The target is protein YeeZ from Gammaproteobacteria, possibly a single domain of it.

Target sequence: MKKVAIVGLGWLGMPLAMSLSARGWQVTGSKTTQDGVEAARMSGIDSYLLRMEPELVCDSDDLDALMDADALVITLPARRSGPGDEFYLQAVQELVDSALAHRIPRIIFTQLNVCLWRRARHGERNHPA

The site centres on a target strand running from R106 to W117. Beside it lies a largely hydrophobic surface that includes target L12, P15, L16, L20 and W25, while target L100 sits on a helix near the start of the strand.

The starting design is a 65-residue minibinder: ETEFGRELDRAVKATLREIARKVARLMAALGFRIRSFVIRTRYRRLRPGVTVVVIRFNLREREVN

A model of the two together, with the target as the first chain:
Amino acid sequence: MKKVAIVGLGWLGMPLAMSLSARGWQVTGSKTTQDGVEAARMSGIDSYLLRMEPELVCDSDDLDALMDADALVITLPARRSGPGDEFYLQAVQELVDSALAHRIPRIIFTQLNVCLWRRARHGERNHPA
Amino acid sequence: ETEFGRELDRAVKATLREIARKVARLMAALGFRIRSFVIRTRYRRLRPGVTVVVIRFNLREREVN
């Protein structure tokens, strides 16, 4: 039985979860609010409440259920720029540590970037790097 | 590289493509034209028996005359 955990079930994670579930795989996922967890469960995805602050905040039984998987897919958006990159890196480290503690052998990071050129007029916006 | 891993990677990429197509259509309705997209996949062994995969999908706007 193929089992995949997805952190979190957002605009990328939720469609991925639906696709994998339709293939007959077991899918667990996370949401940051209880309303979100309930919504995902009504769509047929085993969902658990989990937040990053940047520490991982999750009930231990829920974390065990979420991380009982053959792979973890991390869909957290990376910061594009700025001094706040440390939050993302710490959050990712926490998730990787949890995956290792739960003996998950495959960790997948996903990123979708949309670069809009020509939004600025004559330097109206400095280009973020 | 296991068959499970390859299948999962393909599913992730397919999902990203579907979302990217929707984003491109929305951007077109707003007057933007997406020039191209690139998928980059990198593999790294974190430790024996643990593989990290990074799948990055980039959409770039084409300048519209």

The binder's second strand pairs with the target strand through backbone hydrogen bonds from T51, V53, I55, F57, L59 and E61. Its helix covers the hydrophobic surface, and its first strand reaches target L100. Every structure and outcome here comes from computational prediction, and none has been tested in the laboratory.

## Mutant 1: R56N

R56N, in the binder's second strand, leaves predicted affinity about the same. Arginine lies against target Q111 and hydrogen bonds to it, whereas the shorter asparagine only grazes it. That bond may be worth little, or new contacts from binder A11 and I19 may offset its loss. The starting design remains the running best.

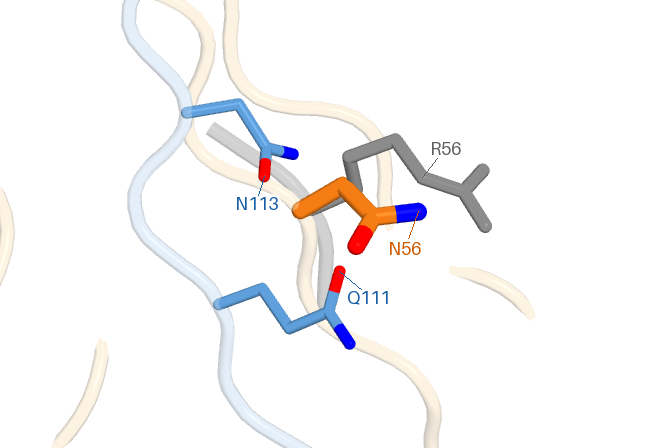
R56N beside target Q111 and N113, with the old side chain in gray, the new one in orange and target residues in blue. Throughout, dashed lines are the polar contacts of just the one model drawn; a bond that most other predictions lack is treated as absent in the text.

## Mutant 2: V50W

With V50W, predicted affinity decreases, and the mutation is dropped. Early in the binder's second strand, tryptophan keeps valine's contacts with target L100 and P105 and adds a hydrogen bond to the backbone of target I104. Far away, binder E61 loses its packing against target W117. The local contacts do not explain the decrease, though the large ring may fit awkwardly.

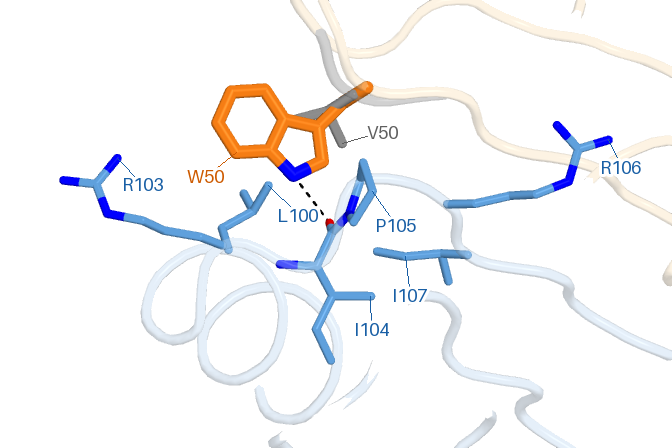
V50W with target L100, I104 and P105.

## Mutant 3: I55V

Predicted affinity decreases with I55V, so isoleucine stays. Valine preserves the mid-strand backbone bonds to target F109 and Q111 but, being one carbon smaller, no longer reaches target I108. Packing against target W11 and W117 is also reduced elsewhere. The lost hydrophobic contact with I108 is a plausible cause.

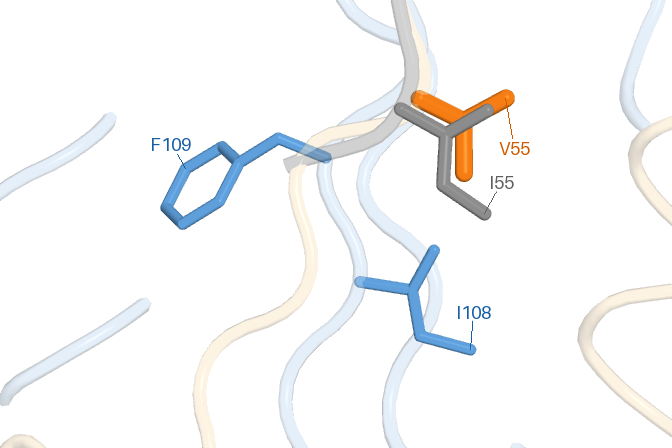
I55V with target I108 and F109.

## Mutant 4: I55M

I55M makes no appreciable difference to predicted affinity and is not kept. Methionine retains the backbone bonds and the contact with target I108, although binder E61 loses its hold on target W117. Taken with valine, this suggests that position 55 needs enough hydrophobic length to reach I108, with or without branching.

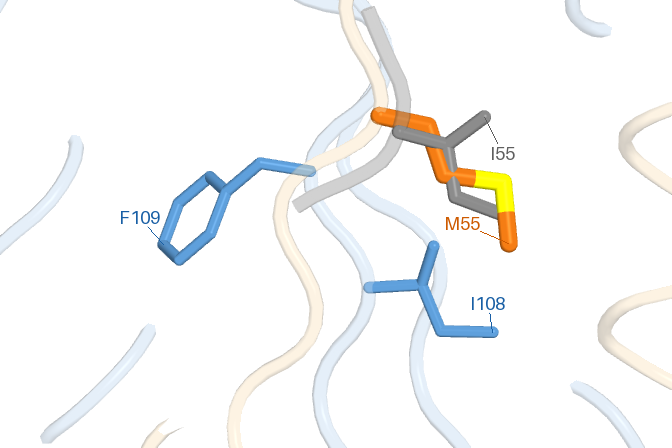
I55M with target I108 and F109.

## Mutant 5: L46K

L46K, in the binder's first strand, decreases predicted affinity and is set aside. Leucine rests against target L100, while lysine finds no lasting partner on the target. Placing a charged side chain at this small hydrophobic contact probably accounts for the loss.

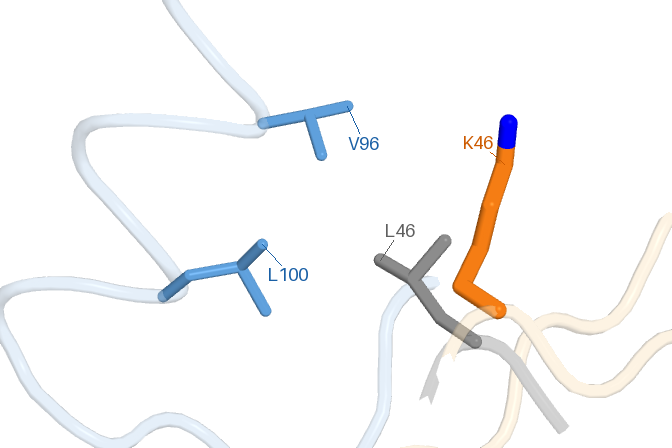
L46K near target V96 and L100.

## Mutant 6: V54M

Predicted affinity holds steady with V54M, and the running best is unchanged. Both side chains lean from the binder's second strand onto target F109. Methionine's extra length brings no new partner, so valine appears sufficient here.

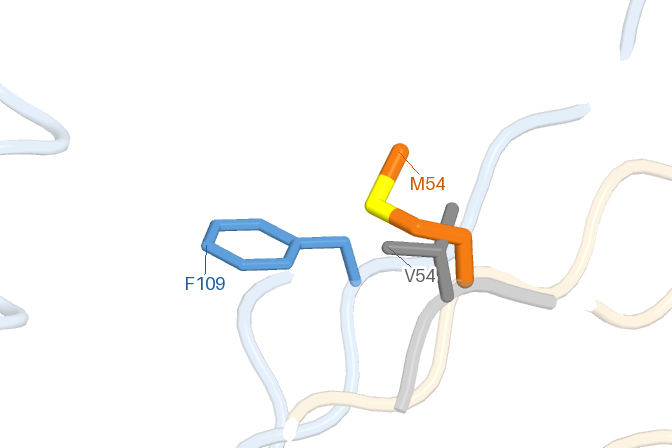
V54M beside target F109.

## Mutant 7: V53W

V53W brings a large decrease in predicted affinity and is discarded. Like valine, tryptophan touches target I108 and makes backbone bonds to target I107 and F109. Elsewhere, binder D9 loses its salt bridge to target R106, and binder V52 and L59 lose contact with target F109 and L112, respectively. The bulky ring may be accommodated only by disturbing the wider interface.

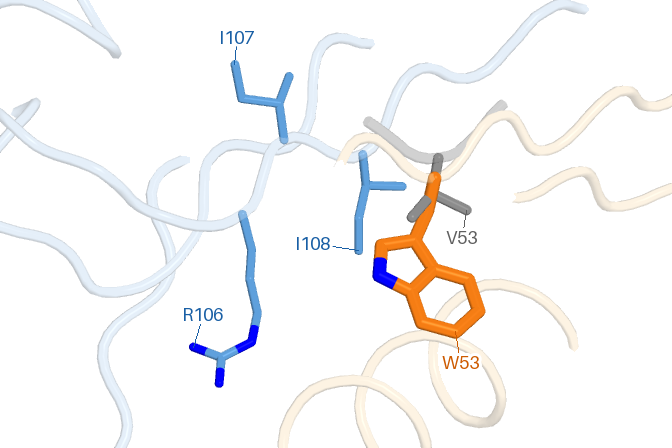
V53W with target R106, I107 and I108.

## Mutant 8: F4P

For F4P, near the start of the binder's helix, predicted affinity is essentially unchanged. Phenylalanine nestles among target K2, V4, W25, D70 and A71, whereas proline merely brushes K2 and W25. The ring seems to contribute less than its contacts suggest, and proline is generally easiest to accommodate in a helix's first turn. The running best keeps F4.

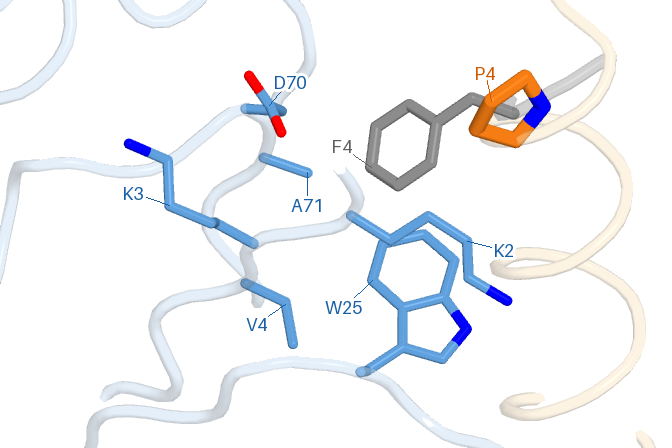
F4P with target K2, V4, W25, D70 and A71.

## Mutant 9: L46F

Predicted affinity decreases with L46F, so leucine is retained. Phenylalanine still meets target L100, and the contacts offer no explanation. Since lysine also fares worse, this position may favor leucine's shape as well as its hydrophobicity.

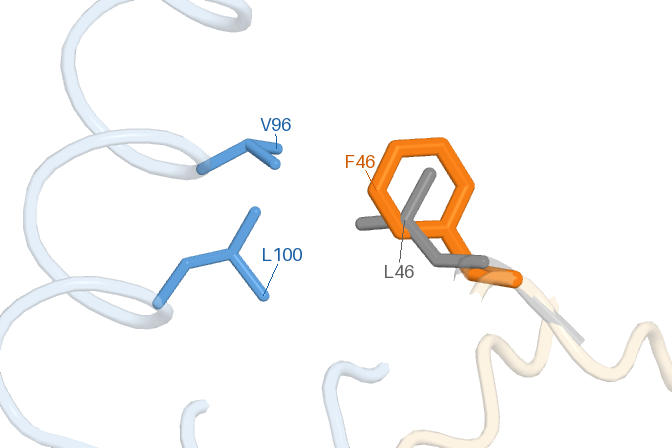
L46F near target V96 and L100.

## Mutant 10: I19H

I19H, in the binder's helix, has little effect on predicted affinity and is not carried forward. Histidine keeps the contact with target W11 and exchanges target L12 for L112, while binder E61 gains a salt bridge to target R119. This position apparently tolerates a more polar ring.

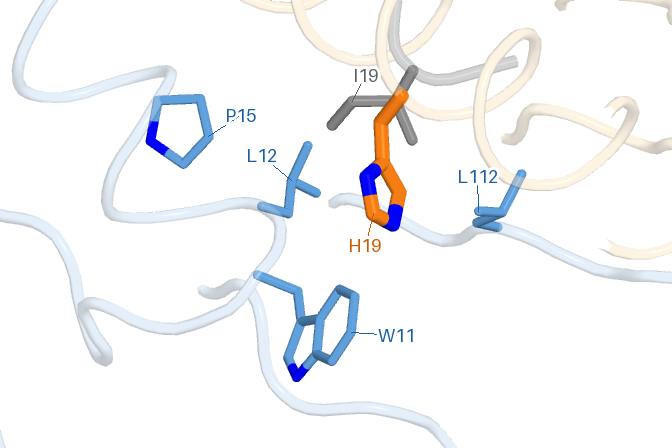
I19H among target W11, L12, P15 and L112.

## Mutant 11: E61L

With E61L, predicted affinity increases greatly, and this mutant becomes the running best. Late in the binder's second strand, glutamate pairs with the backbone of target C115, lies against target L116 and W117, and hydrogen bonds to the W117 backbone. Leucine keeps the C115 pairing and L116 contact, gives up packing against W117, and now pairs with it backbone to backbone.

Binder V12, I19 and V23 also gain contacts with target T110, L112 and V114, respectively, although binder L59 and E63 lose some packing. A nonpolar side chain probably suits target L116 better than a carboxylate does, allowing the strand pairing to extend and the helix to settle.

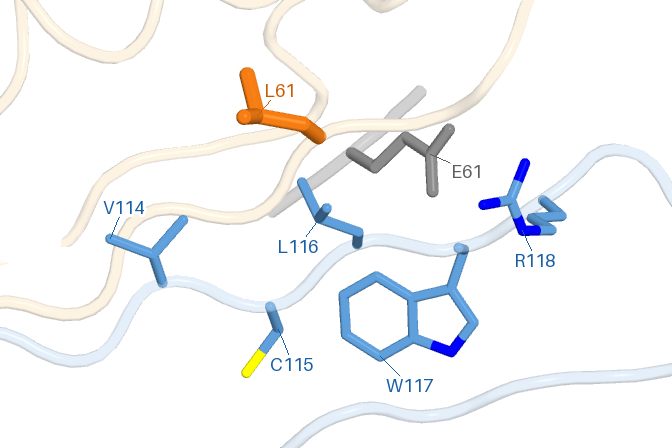
E61L alongside target V114, C115, L116, W117 and R118.

## Mutant 12: N58T

Adding N58T to the running best leaves predicted affinity level, so it is not adopted. Asparagine's hydrogen bond to target N113 gives way to a packing contact between threonine and the same residue. Either interaction seems adequate at this strand position.

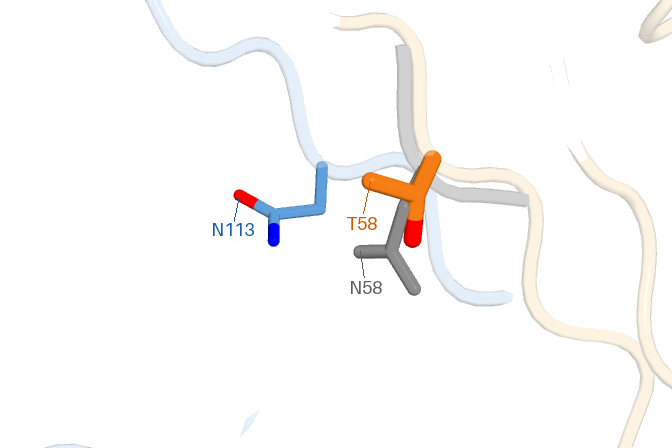
N58T beside target N113.

## Mutant 13: F57G

F57G increases predicted affinity, making E61L+F57G the running best. Glycine gives up the ring's contact with target L112 but preserves the backbone bonds to target Q111 and N113. Nearby, the backbone of binder I55 gains a hydrogen bond to target T110. Glycine usually destabilizes a strand, but here removing the ring may relieve crowding and let the paired strands fit more closely.

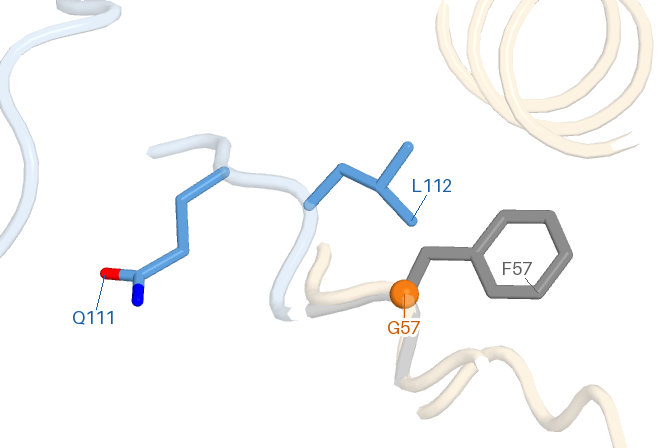
F57G with target Q111 and L112.

## Mutant 14: R60L

Predicted affinity stays about where it was with R60L. Arginine, on the binder's second strand, lies against target W117, and leucine touches both that residue and target C115. Neither the charge nor the added contact appears decisive, and the running best keeps arginine.

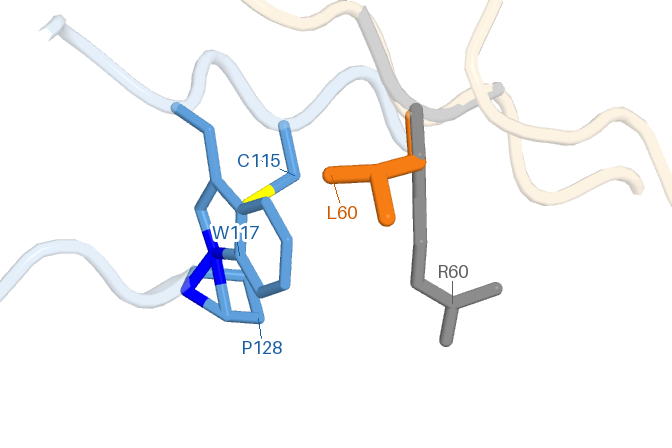
R60L with target C115, W117 and P128.

## Mutant 15: R56Y

R56Y produces no clear shift in predicted affinity and is left out. In the running best, arginine rests on target Q111 without a hydrogen bond, and tyrosine does the same. Together with R56N, this points to a permissive position.

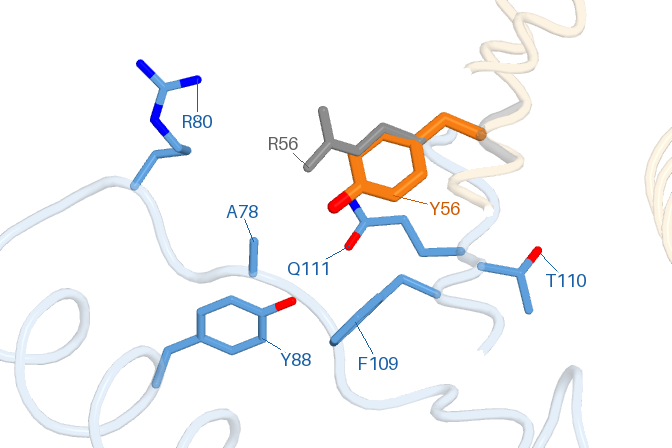
R56Y with target Y88, F109, T110 and Q111.

## Mutant 16: V53K

With V53K, predicted affinity is roughly unchanged, and the running best stands. Lysine keeps the backbone bonds to target I107 and F109, but loses contact with target I108 and brings its positive charge near target R106. Binder T2 gains a hydrogen bond to R106 as binder D9 loses its salt bridge. Binder I19 also parts from target L12, and binder I55 loses its backbone bond to target Q111.

The contacts do not explain why this costs so little. Compared with tryptophan, a flexible chain may simply be easier to fit. The result also suggests that the lost salt bridge alone does not account for V53W.

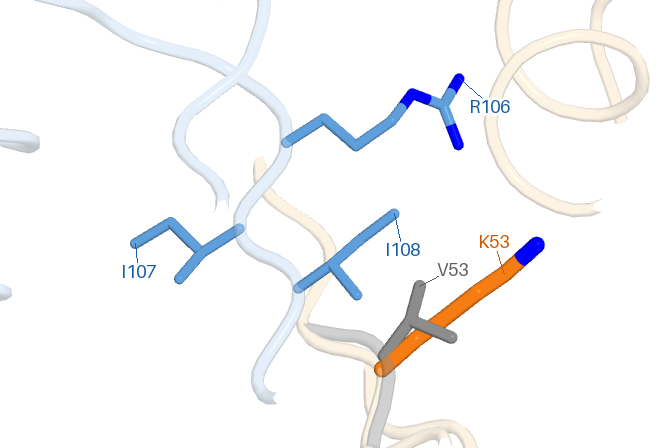
V53K with target R106, I107 and I108.

## The overall best

The best design is E61L+F57G, with a confidently modelled interface and a large increase in predicted affinity over the start.

Final sequence: ETEFGRELDRAVKATLREIARKVARLMAALGFRIRSFVIRTRYRRLRPGVTVVVIRGNLRLREVN

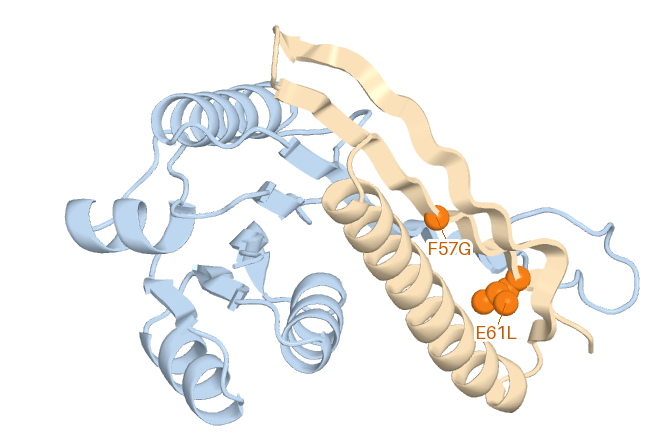
The final complex, with the target in pale blue, the binder in pale orange and the mutated positions, F57G and E61L, as orange spheres.

## What the target wants

The predictions favor a binder strand that pairs with the target backbone from P105 to W117, using binder positions 51, 53, 55, 57, 59, 61 and 63. Alongside it, a helix lays mostly nonpolar side chains, including binder L8, V12, L16, V23 and M27, over the neighbouring surface, though these positions are not varied here.

The strongest preference is for leucine over glutamate at binder position 61, beside target L116. With that leucine present, glycine is favored over phenylalanine at 57. Binder position 55 does best with a hydrophobic side chain that reaches target I108, such as isoleucine or methionine, and position 46 with leucine against target L100. Binder positions 4, 19, 54, 56, 58 and 60 tolerate the substitutions tried. The predictions argue against tryptophan at binder position 50 and especially 53, shortening 55 to valine, and lysine or phenylalanine at 46.